Mutating an antibody Fv against a bacterial YHS domain protein

The antibody covered a patch of this bacterial YHS domain-containing protein made of short strands, a loop and the face of a nearby helix. Every structure and every effect on binding here is a prediction, and none was measured.

Target: MIFRLLFAIGIVYLAYRIGKKLFLPVSQKKEEFPPRPAPIESEDMVRDPVCGTYVPLGDAHKTTVNGKTLYFCSETCCETYKKRKSMH

Starting antibody: VH: EVQLVESGAEVKKPGASVKVSCKASGYTFTEAFITWVRQAPGQGLEWMGWINPFFGITNYAQRLQGRVTMTTDTSTSTAYMELRSLRSDDTAVYYCARDGFGDDGYGPPIIDPWGQGTLVTVSS VL: DIQMTQSPSSLSASVGDRVTITCRASQSVYNLFNWYQQKPGKAPKLLISAASSLQSGVPSRFSGSGSGTDFTLTISSLQPDDFATYYCQQILSGPLTFGQGTKLEIK

The two are predicted to dock like this:
């Protein structure tokens, strides 16, 4: 009961934060003023469990299932995984 | 114990097809890929392709594209590799192997264990 | 395709010797690299994953090192059971190519 309340509060706060960012008048939606540092160590490769493609950890799309983080080469593979697992 | 048990040896004529089976046990069949590798007599190992049993997604070696089909039957935990239009240079031992992730899905790719191998002889 | 070149193609050694087998990839494969042992009439057996991770049940005299393009399998003190053919494999991208093999024979 308490954990569900805390989870609900977290989601509302996150939605509020995202909503504020969406109303910012920025023409460079993907642009970042300072170049972002390389997000990964050069040897941290993860395998997409759908298509088997390896991708650098910092470029991977991720989701958490049963307390484990899974990594995907693309949002398409991540969506495929989540869609199939939610049906079961 | 994880085991992969392959079907028995086969003798085929050129132009025929062969379908090798690989029955898996000791793990959840849909949680790992199945990789197929062949080895011609006295030669090295040649990767043929893999299949994701859960999604049915395959990836074949380009030189076999169009002649190979990999399938699974999840109800029997069995993988199949069919090679069509056989030629004499398809004579080889055909292996299946479990192609899984390491601990927690983050670890290095693990290709272990292997089936015992299926000898396919193509002769006229 | 990523080419994997093993060296040497064959090697004669005595029990107790230190043995080194090398493998070079035609482009960086990071640590996505395996070593296998194969005895006549048997399937390959995975020895080392991720270039250096020793598989369960593999004797500690086996070790792997390297990353990128240059990889080494070392047997610190050769035992009679170690006479076999050894293969490297890159697992970065299809086709998941193997080296041509190194046959390790008793001297």
């Amino acid at each position: 009961m308490i954990f569900r309340l805390l989870f609900a509060i977290g989601i509302v706060y996150l939605a509020y934060r995202i909503g504020k960012k969406l109303f910012l008048p920025v023409s460079q939606k993907k642009e970042e003023f300072p170049p972002r540092p390389a997000p990964i160590e050069s040897e941290d490769m993860v395998r997409d469990p759908v298509c088997g493609t390896y991708v650098p950890l910092g470029d991977a799309h991720k989701t958490t299932v049963n307390g484990k983080t899974l990594y995907f080469c693309s949002e398409t593979c991540c969506e495929t995984y989540k869609k199939r697992k939610s049906m079961h | 114990e994880v085991q992969l048990v392959e079907s028995g040896a086969e003798v085929k004529k050129p132009g025929a097809s062969v379908k090798v089976s690989c029955k898996a046990s000791g793990y959840t069949f849909t949680e790992a890929f199945i990789t197929w590798v062949r080895q011609a007599p006295g030669q090295g190992l040649e990767w043929m392709g893999w299949i994701n049993p859960f999604f049915g997604i395959t990836n074949y070696a380009q030189r076999l594209q169009g002649r190979v089909t990999m399938t699974t039957d999840t109800s029997t935990s069995t993988a199949y590799m069919e090679l069509r239009s056989l030629r004499s240079d398809d004579t080889a031992v055909y292996y299946c192997a479990r192609d899984g992730f390491g601990d927690d899905g983050y670890g290095p790719p693990i290709i272990d264990p292997w089936g015992q191998g299926t000898l396919v002889t193509v002769s006229s | 395709d990523i080419q994997m070149t093993q060296s040497p193609s064959s090697l004669s050694a005595s029990v107790g010797d230190r043995v080194t087998i090398t493998c070079r990839a035609s482009q960086s494969v990071y640590n996505l690299f395996n070593w296998y042992q194969q005895k006549p009439g048997k399937a390959p057996k995975l020895l080392i994953s991720a270039a250096s991770s020793l598989q369960s049940g593999v004797p500690s005299r086996f070790s792997g090192s390297g990353s990128g393009t240059d990889f080494t399998l070392t047997i610190s003190s050769l035992q009679p059971d170690d006479f076999a053919t050894y293969y490297c494999q890159q697992i970065l991208s299809g086709p998941l190519t193997f080296g041509q093999g190194t046959k390790l024979e008793i001297k």

Residues are numbered sequentially along each chain, without an antibody numbering scheme. Initially, heavy F33, W50 and N52 met the target's P49 to G52 stretch, heavy F54 and F55 reached its helix, CDR-H3 engaged target R47, and CDR-L1 rested on target M45 and Y54. Each variant was built from the running best and compared with it.

Heavy F54M + heavy F55P + light L32I left predicted binding about the same and was not kept. The antibody shifted, heavy M54 lost its hold on target R84, and heavy P55 only grazed the helix. Light I32 preserved the old packing, while light L92 gained packing and a backbone hydrogen bond with target Y54, perhaps offsetting the losses.

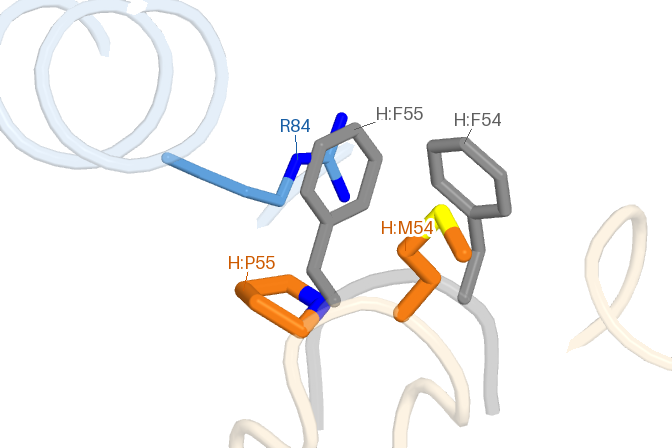
Heavy F54M + F55P near target R84, with old side chains gray, new ones orange and target residues blue. The close-ups each come from a single predicted structure, whose polar contacts are dashed; some don't hold up in repeat predictions, and the text doesn't count them.

Heavy F33Q + heavy F101L came out behind in the prediction. Both phenylalanines had lain against target R47 and P49, with heavy F33 also covering C51 and G52. The variant could not be placed reliably, so its contacts are unknown, but losing two flat rings may have weakened that packing.

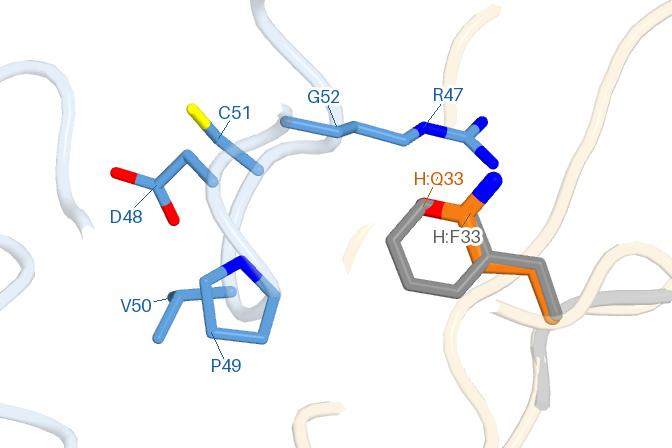
Heavy F33Q on the earlier pose, beside target R47 to G52.

Heavy D99G + light N31V + light L32G was predicted to impair binding. Heavy D99 had formed a salt bridge with target R47, light N31 had brushed target E43, and light L32 had packed on target M45 and Y54. No dependable pose emerged. Glycine can supply neither the charge nor the packing, though which loss mattered is unclear.

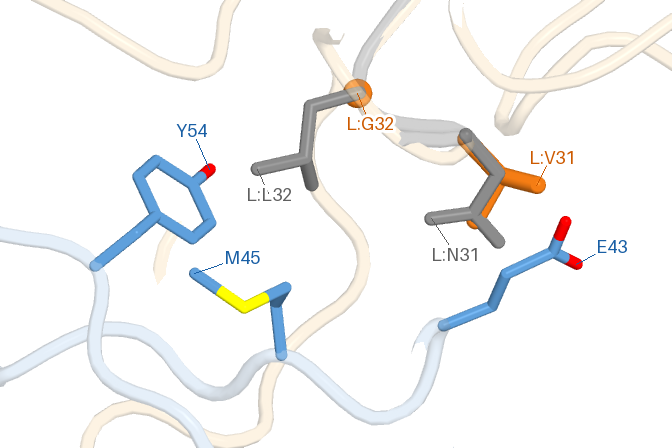
Light N31V + L32G on the earlier pose, near target E43, M45 and Y54.

With heavy F54Y + heavy F55M + light L32V, predicted binding hardly changed, and the starting design stayed in place. In a shifted pose, heavy Y54 traded target R84 for Y81, K85 and H88, while heavy M55 kept most of the phenylalanine's contacts. Light V32 still reached target M45 and Y54, suggesting some tolerance among nonpolar side chains.

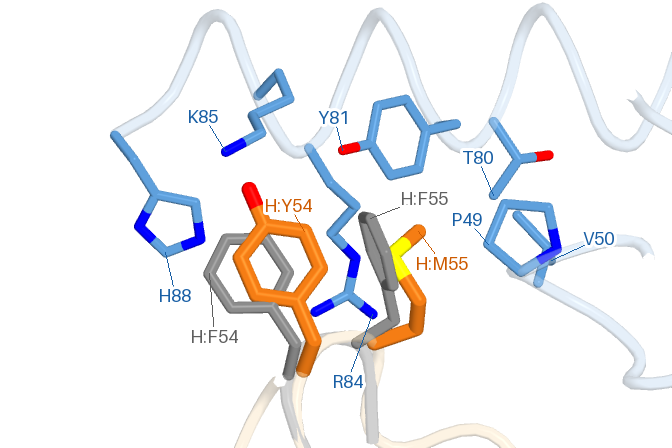
Heavy F54Y + F55M near target V50, T80, Y81, R84, K85 and H88.

Heavy F33I + heavy D104E + light L32Y fell behind in the prediction. It removed the ring over the target loop, lengthened the acid paired with target K68, and put a hydroxyl-bearing ring where leucine had met target M45 and Y54. With the pose uncertain, the cause could not be traced.

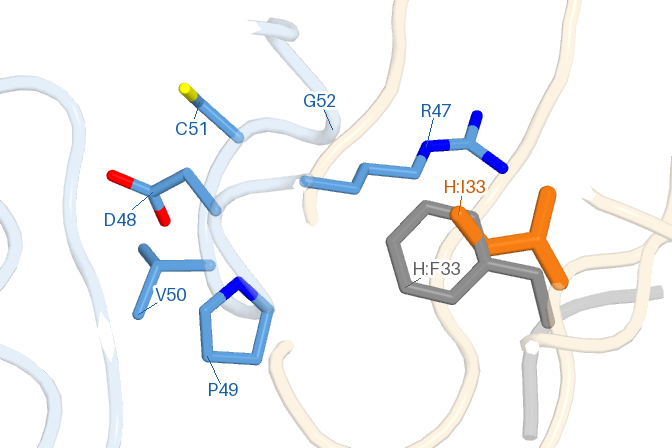
Heavy F33I beside target R47 to G52.

Heavy I57V + heavy G105P + heavy Y106R came out ahead in the prediction and became the running best. As the pose shifted, heavy V57 settled on target C51, where isoleucine had only skimmed V50. Heavy R106 gave up tyrosine's hydrogen bond to the target T69 backbone and packed on V46, L57 and Y71. Heavy P105 made light contact and may have stiffened CDR-H3.

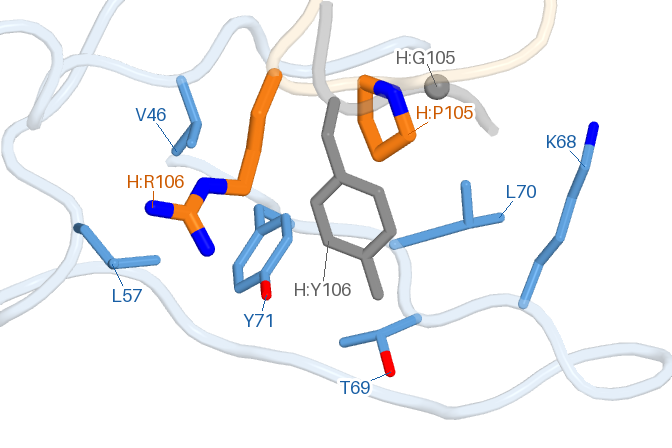
Heavy G105P + Y106R near target V46, L57 and K68 to Y71.

Heavy F101H + light L32F was predicted to improve binding and was carried forward. Histidine kept the packing on target R47 and added a hydrogen bond to target Y54, which phenylalanine's ring cannot make. Light F32 covered target M45 and Y54, as leucine had. The backbone of heavy P105 and G107 gained hydrogen bonds to target R47, M45 and Y54, plausibly outweighing two lost packing contacts elsewhere.

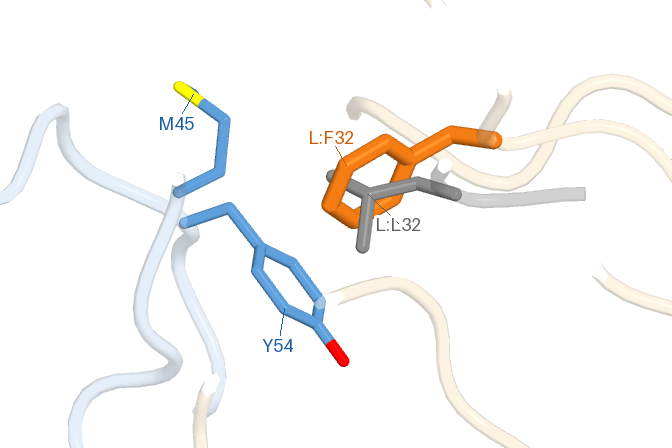
Light L32F with target M45 and Y54.

The prediction put heavy F33E + heavy F54L + heavy G100S far behind, and it yielded no trustworthy pose. A charge replaced the ring on target R47, C51 and G52, the ring on target R84 was lost, and a side chain appeared at a glycine close to R47. Burying glutamate against the largely nonpolar loop may have been costly.

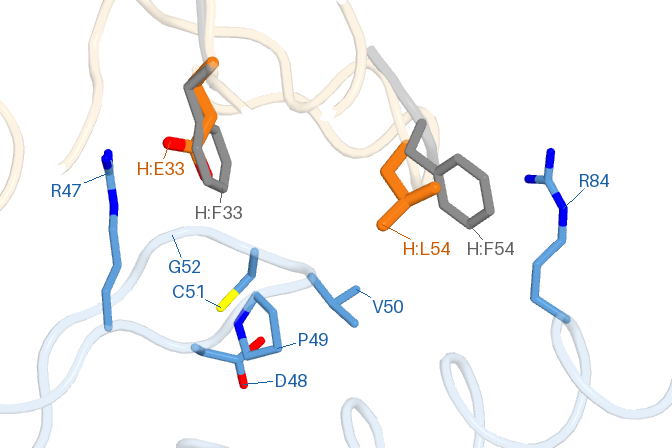
Heavy F33E + F54L on the earlier pose, near target R47 to G52 and R84.

Light Y30T + light L92V was predicted to impair binding. Both original residues had only brushed target M45, and threonine lost even that. The pose shifted, costing heavy H101 its packing on target R47 and CDR-H3 two backbone hydrogen bonds. These peripheral side chains may therefore have helped to position the heavy chain.

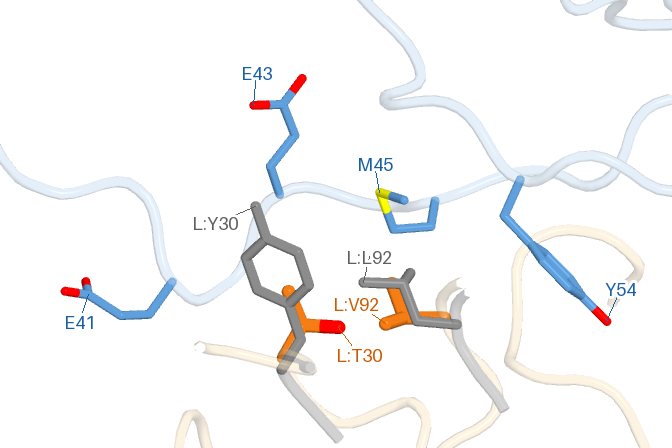
Light Y30T + L92V near target E41, E43, M45 and Y54.

For heavy N52R + heavy P109W, the predicted loss of binding was large. Heavy N52 had hydrogen-bonded to the backbone of target P49 and V50, and heavy P109 had packed on target Y54. The variant had no convincing placement, possibly because both replacements were too bulky for these close contacts.

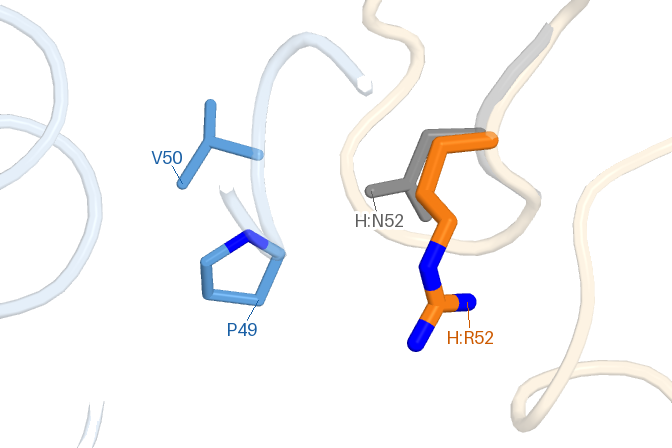
Heavy N52R on the earlier pose, beside target P49 and V50.

Heavy F54Y + heavy D99Q + heavy G107D came out ahead in the prediction, taking over as the running best. Heavy Y54 held target R84 as phenylalanine had. Heavy Q99 gave up the salt bridge to target R47, which gained a hydrogen bond from the heavy G102 backbone in the shifted pose. Heavy D107 kept its backbone bond to target Y54 but lost the one to M45, while light L92 now packed on M45. These exchanges do not clearly explain the gain.

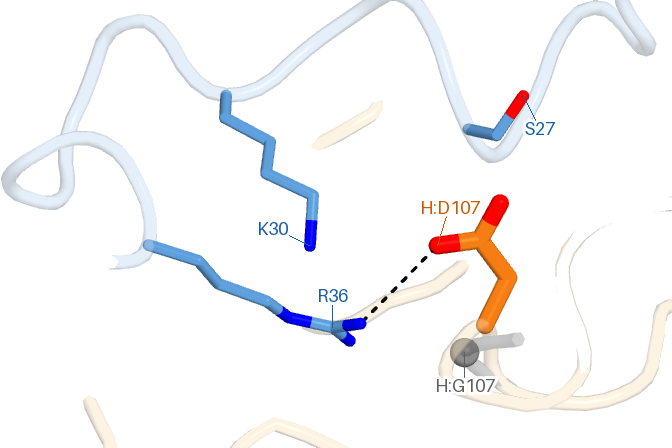
Heavy G107D near target S27, K30 and R36.

Heavy I110V + light S53I came out level in the prediction and was set aside. Neither position touched the target consistently before or after, which fits the lack of effect.

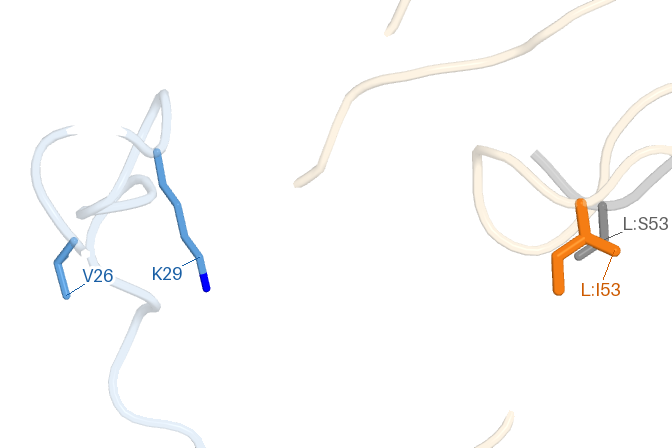
Light S53I near target V26 and K29.

Heavy N52R + heavy D103L + heavy D107G was predicted to impair binding severely, with no reliable pose. Heavy D103 had made no lasting contact, and glycine at heavy 107 had been tolerated earlier. Suspicion thus falls on arginine, which again displaced the short amide bonded to the target P49 and V50 backbone.

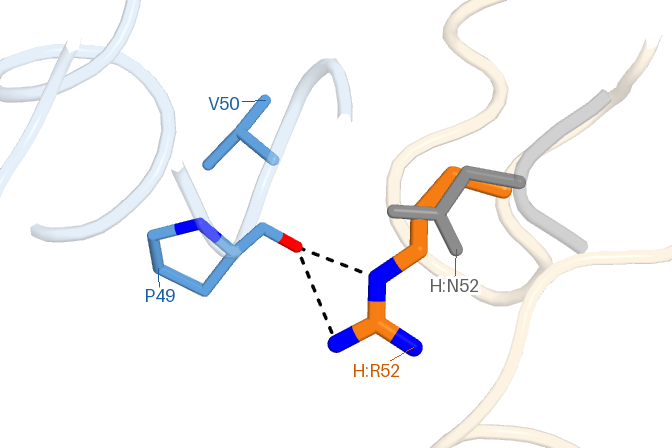
Heavy N52R beside target P49 and V50.

Heavy I110E + light F33L + light S52T made little difference to predicted binding and was not adopted. All three positions stayed out of regular contact with the target, and even the new charge appeared to be tolerated.

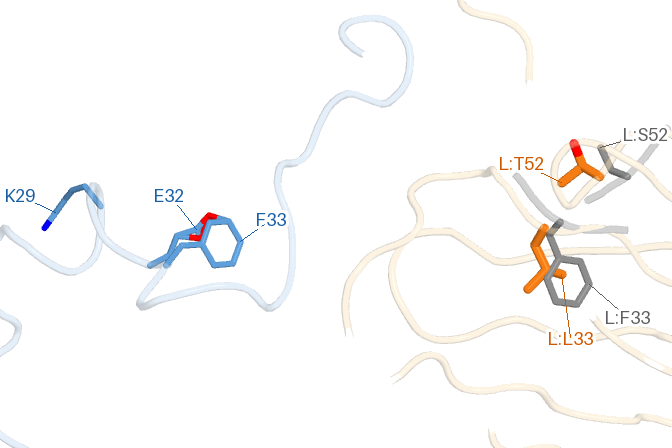
Light F33L + S52T near target K29, E32 and F33.

Heavy N52F + light S53A + light L92W landed far behind in the prediction, and its pose was unresolved. Phenylalanine cannot make asparagine's hydrogen bonds to the target loop, and tryptophan may have crowded target M45, where light L92 had packed. Light S53 had lain outside the interface.

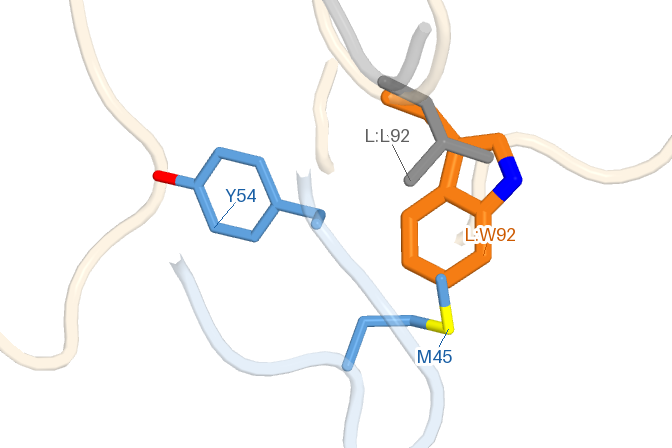
Light L92W on the earlier pose, near target M45 and Y54.

Heavy P108D + light S49W + light A51F was predicted to impair binding greatly. The pose moved, yet heavy 108 still only grazed target Y54, and neither light position, one of them in the framework, made steady contact. The contacts leave this loss unexplained.

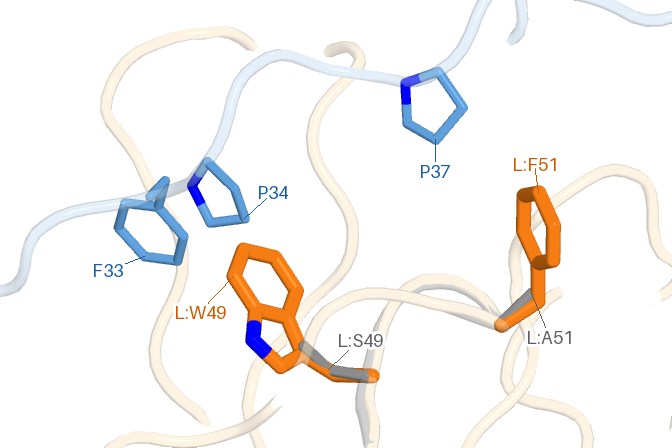
Light S49W + A51F near target F33, P34 and P37.

Heavy F33L + heavy F55L + light F32L came out far behind in the prediction. In a shifted pose, heavy L33 lost target C51 and G52, heavy L55 stopped packing on target T80 and R84, and light L32 exchanged target M45 for P37. Heavy V57 and light L92 also lost their packing. Leucine had served at light 32 before, so the heavy mutations or the combination may be responsible.

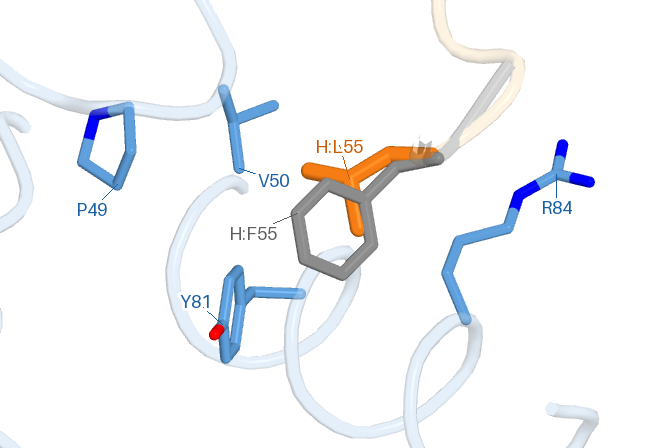
Heavy F55L near target P49, V50, Y81 and R84.

The best design overall carried heavy F54Y + I57V + D99Q + F101H + G105P + Y106R + G107D and light L32F. It came out far ahead of the start in the prediction, with moderate confidence in its interface.

Final antibody: VH: EVQLVESGAEVKKPGASVKVSCKASGYTFTEAFITWVRQAPGQGLEWMGWINPYFGVTNYAQRLQGRVTMTTDTSTSTAYMELRSLRSDDTAVYYCARQGHGDDPRDPPIIDPWGQGTLVTVSS VL: DIQMTQSPSSLSASVGDRVTITCRASQSVYNFFNWYQQKPGKAPKLLISAASSLQSGVPSRFSGSGSGTDFTLTISSLQPDDFATYYCQQILSGPLTFGQGTKLEIK

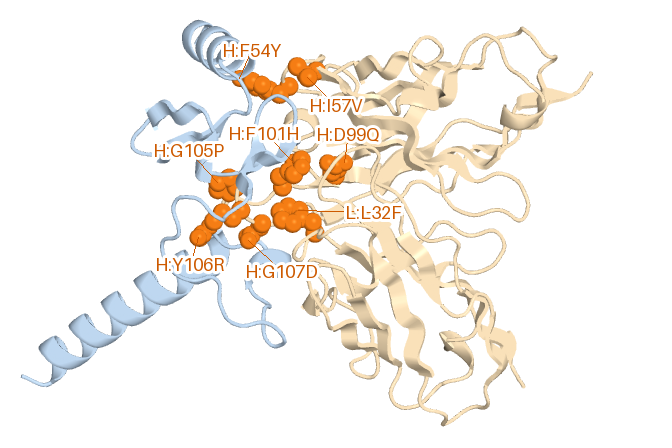
The final complex, with the target pale blue, the antibody pale orange and mutated side chains as orange spheres.

Because mutations always came in groups, what the predictions favor at any one position is an inference. At the target's P49 to G52 loop, they favor an aromatic ring at heavy 33, a small hydrogen-bonding amide at heavy 52, and packing from heavy W50 and V57. Every variant that replaced heavy F33 or N52 came out behind. The target helix around R84 suited aromatic rings at heavy 54 and 55, although some alternatives were tolerated.

Along the target strands, the predictions favor heavy H101 against R47, heavy P109 against Y54, and CDR-H3 backbone hydrogen bonds to both, with heavy R106 pairing with target D44. The salt bridge from heavy 99 appeared dispensable. Target M45 was best covered by light Y30, F32 and L92. The changes to avoid are bulky residues at heavy 52, loss of the ring at heavy 33, trimming light 30 and 92 together, and probably large rings at light 49 and 51.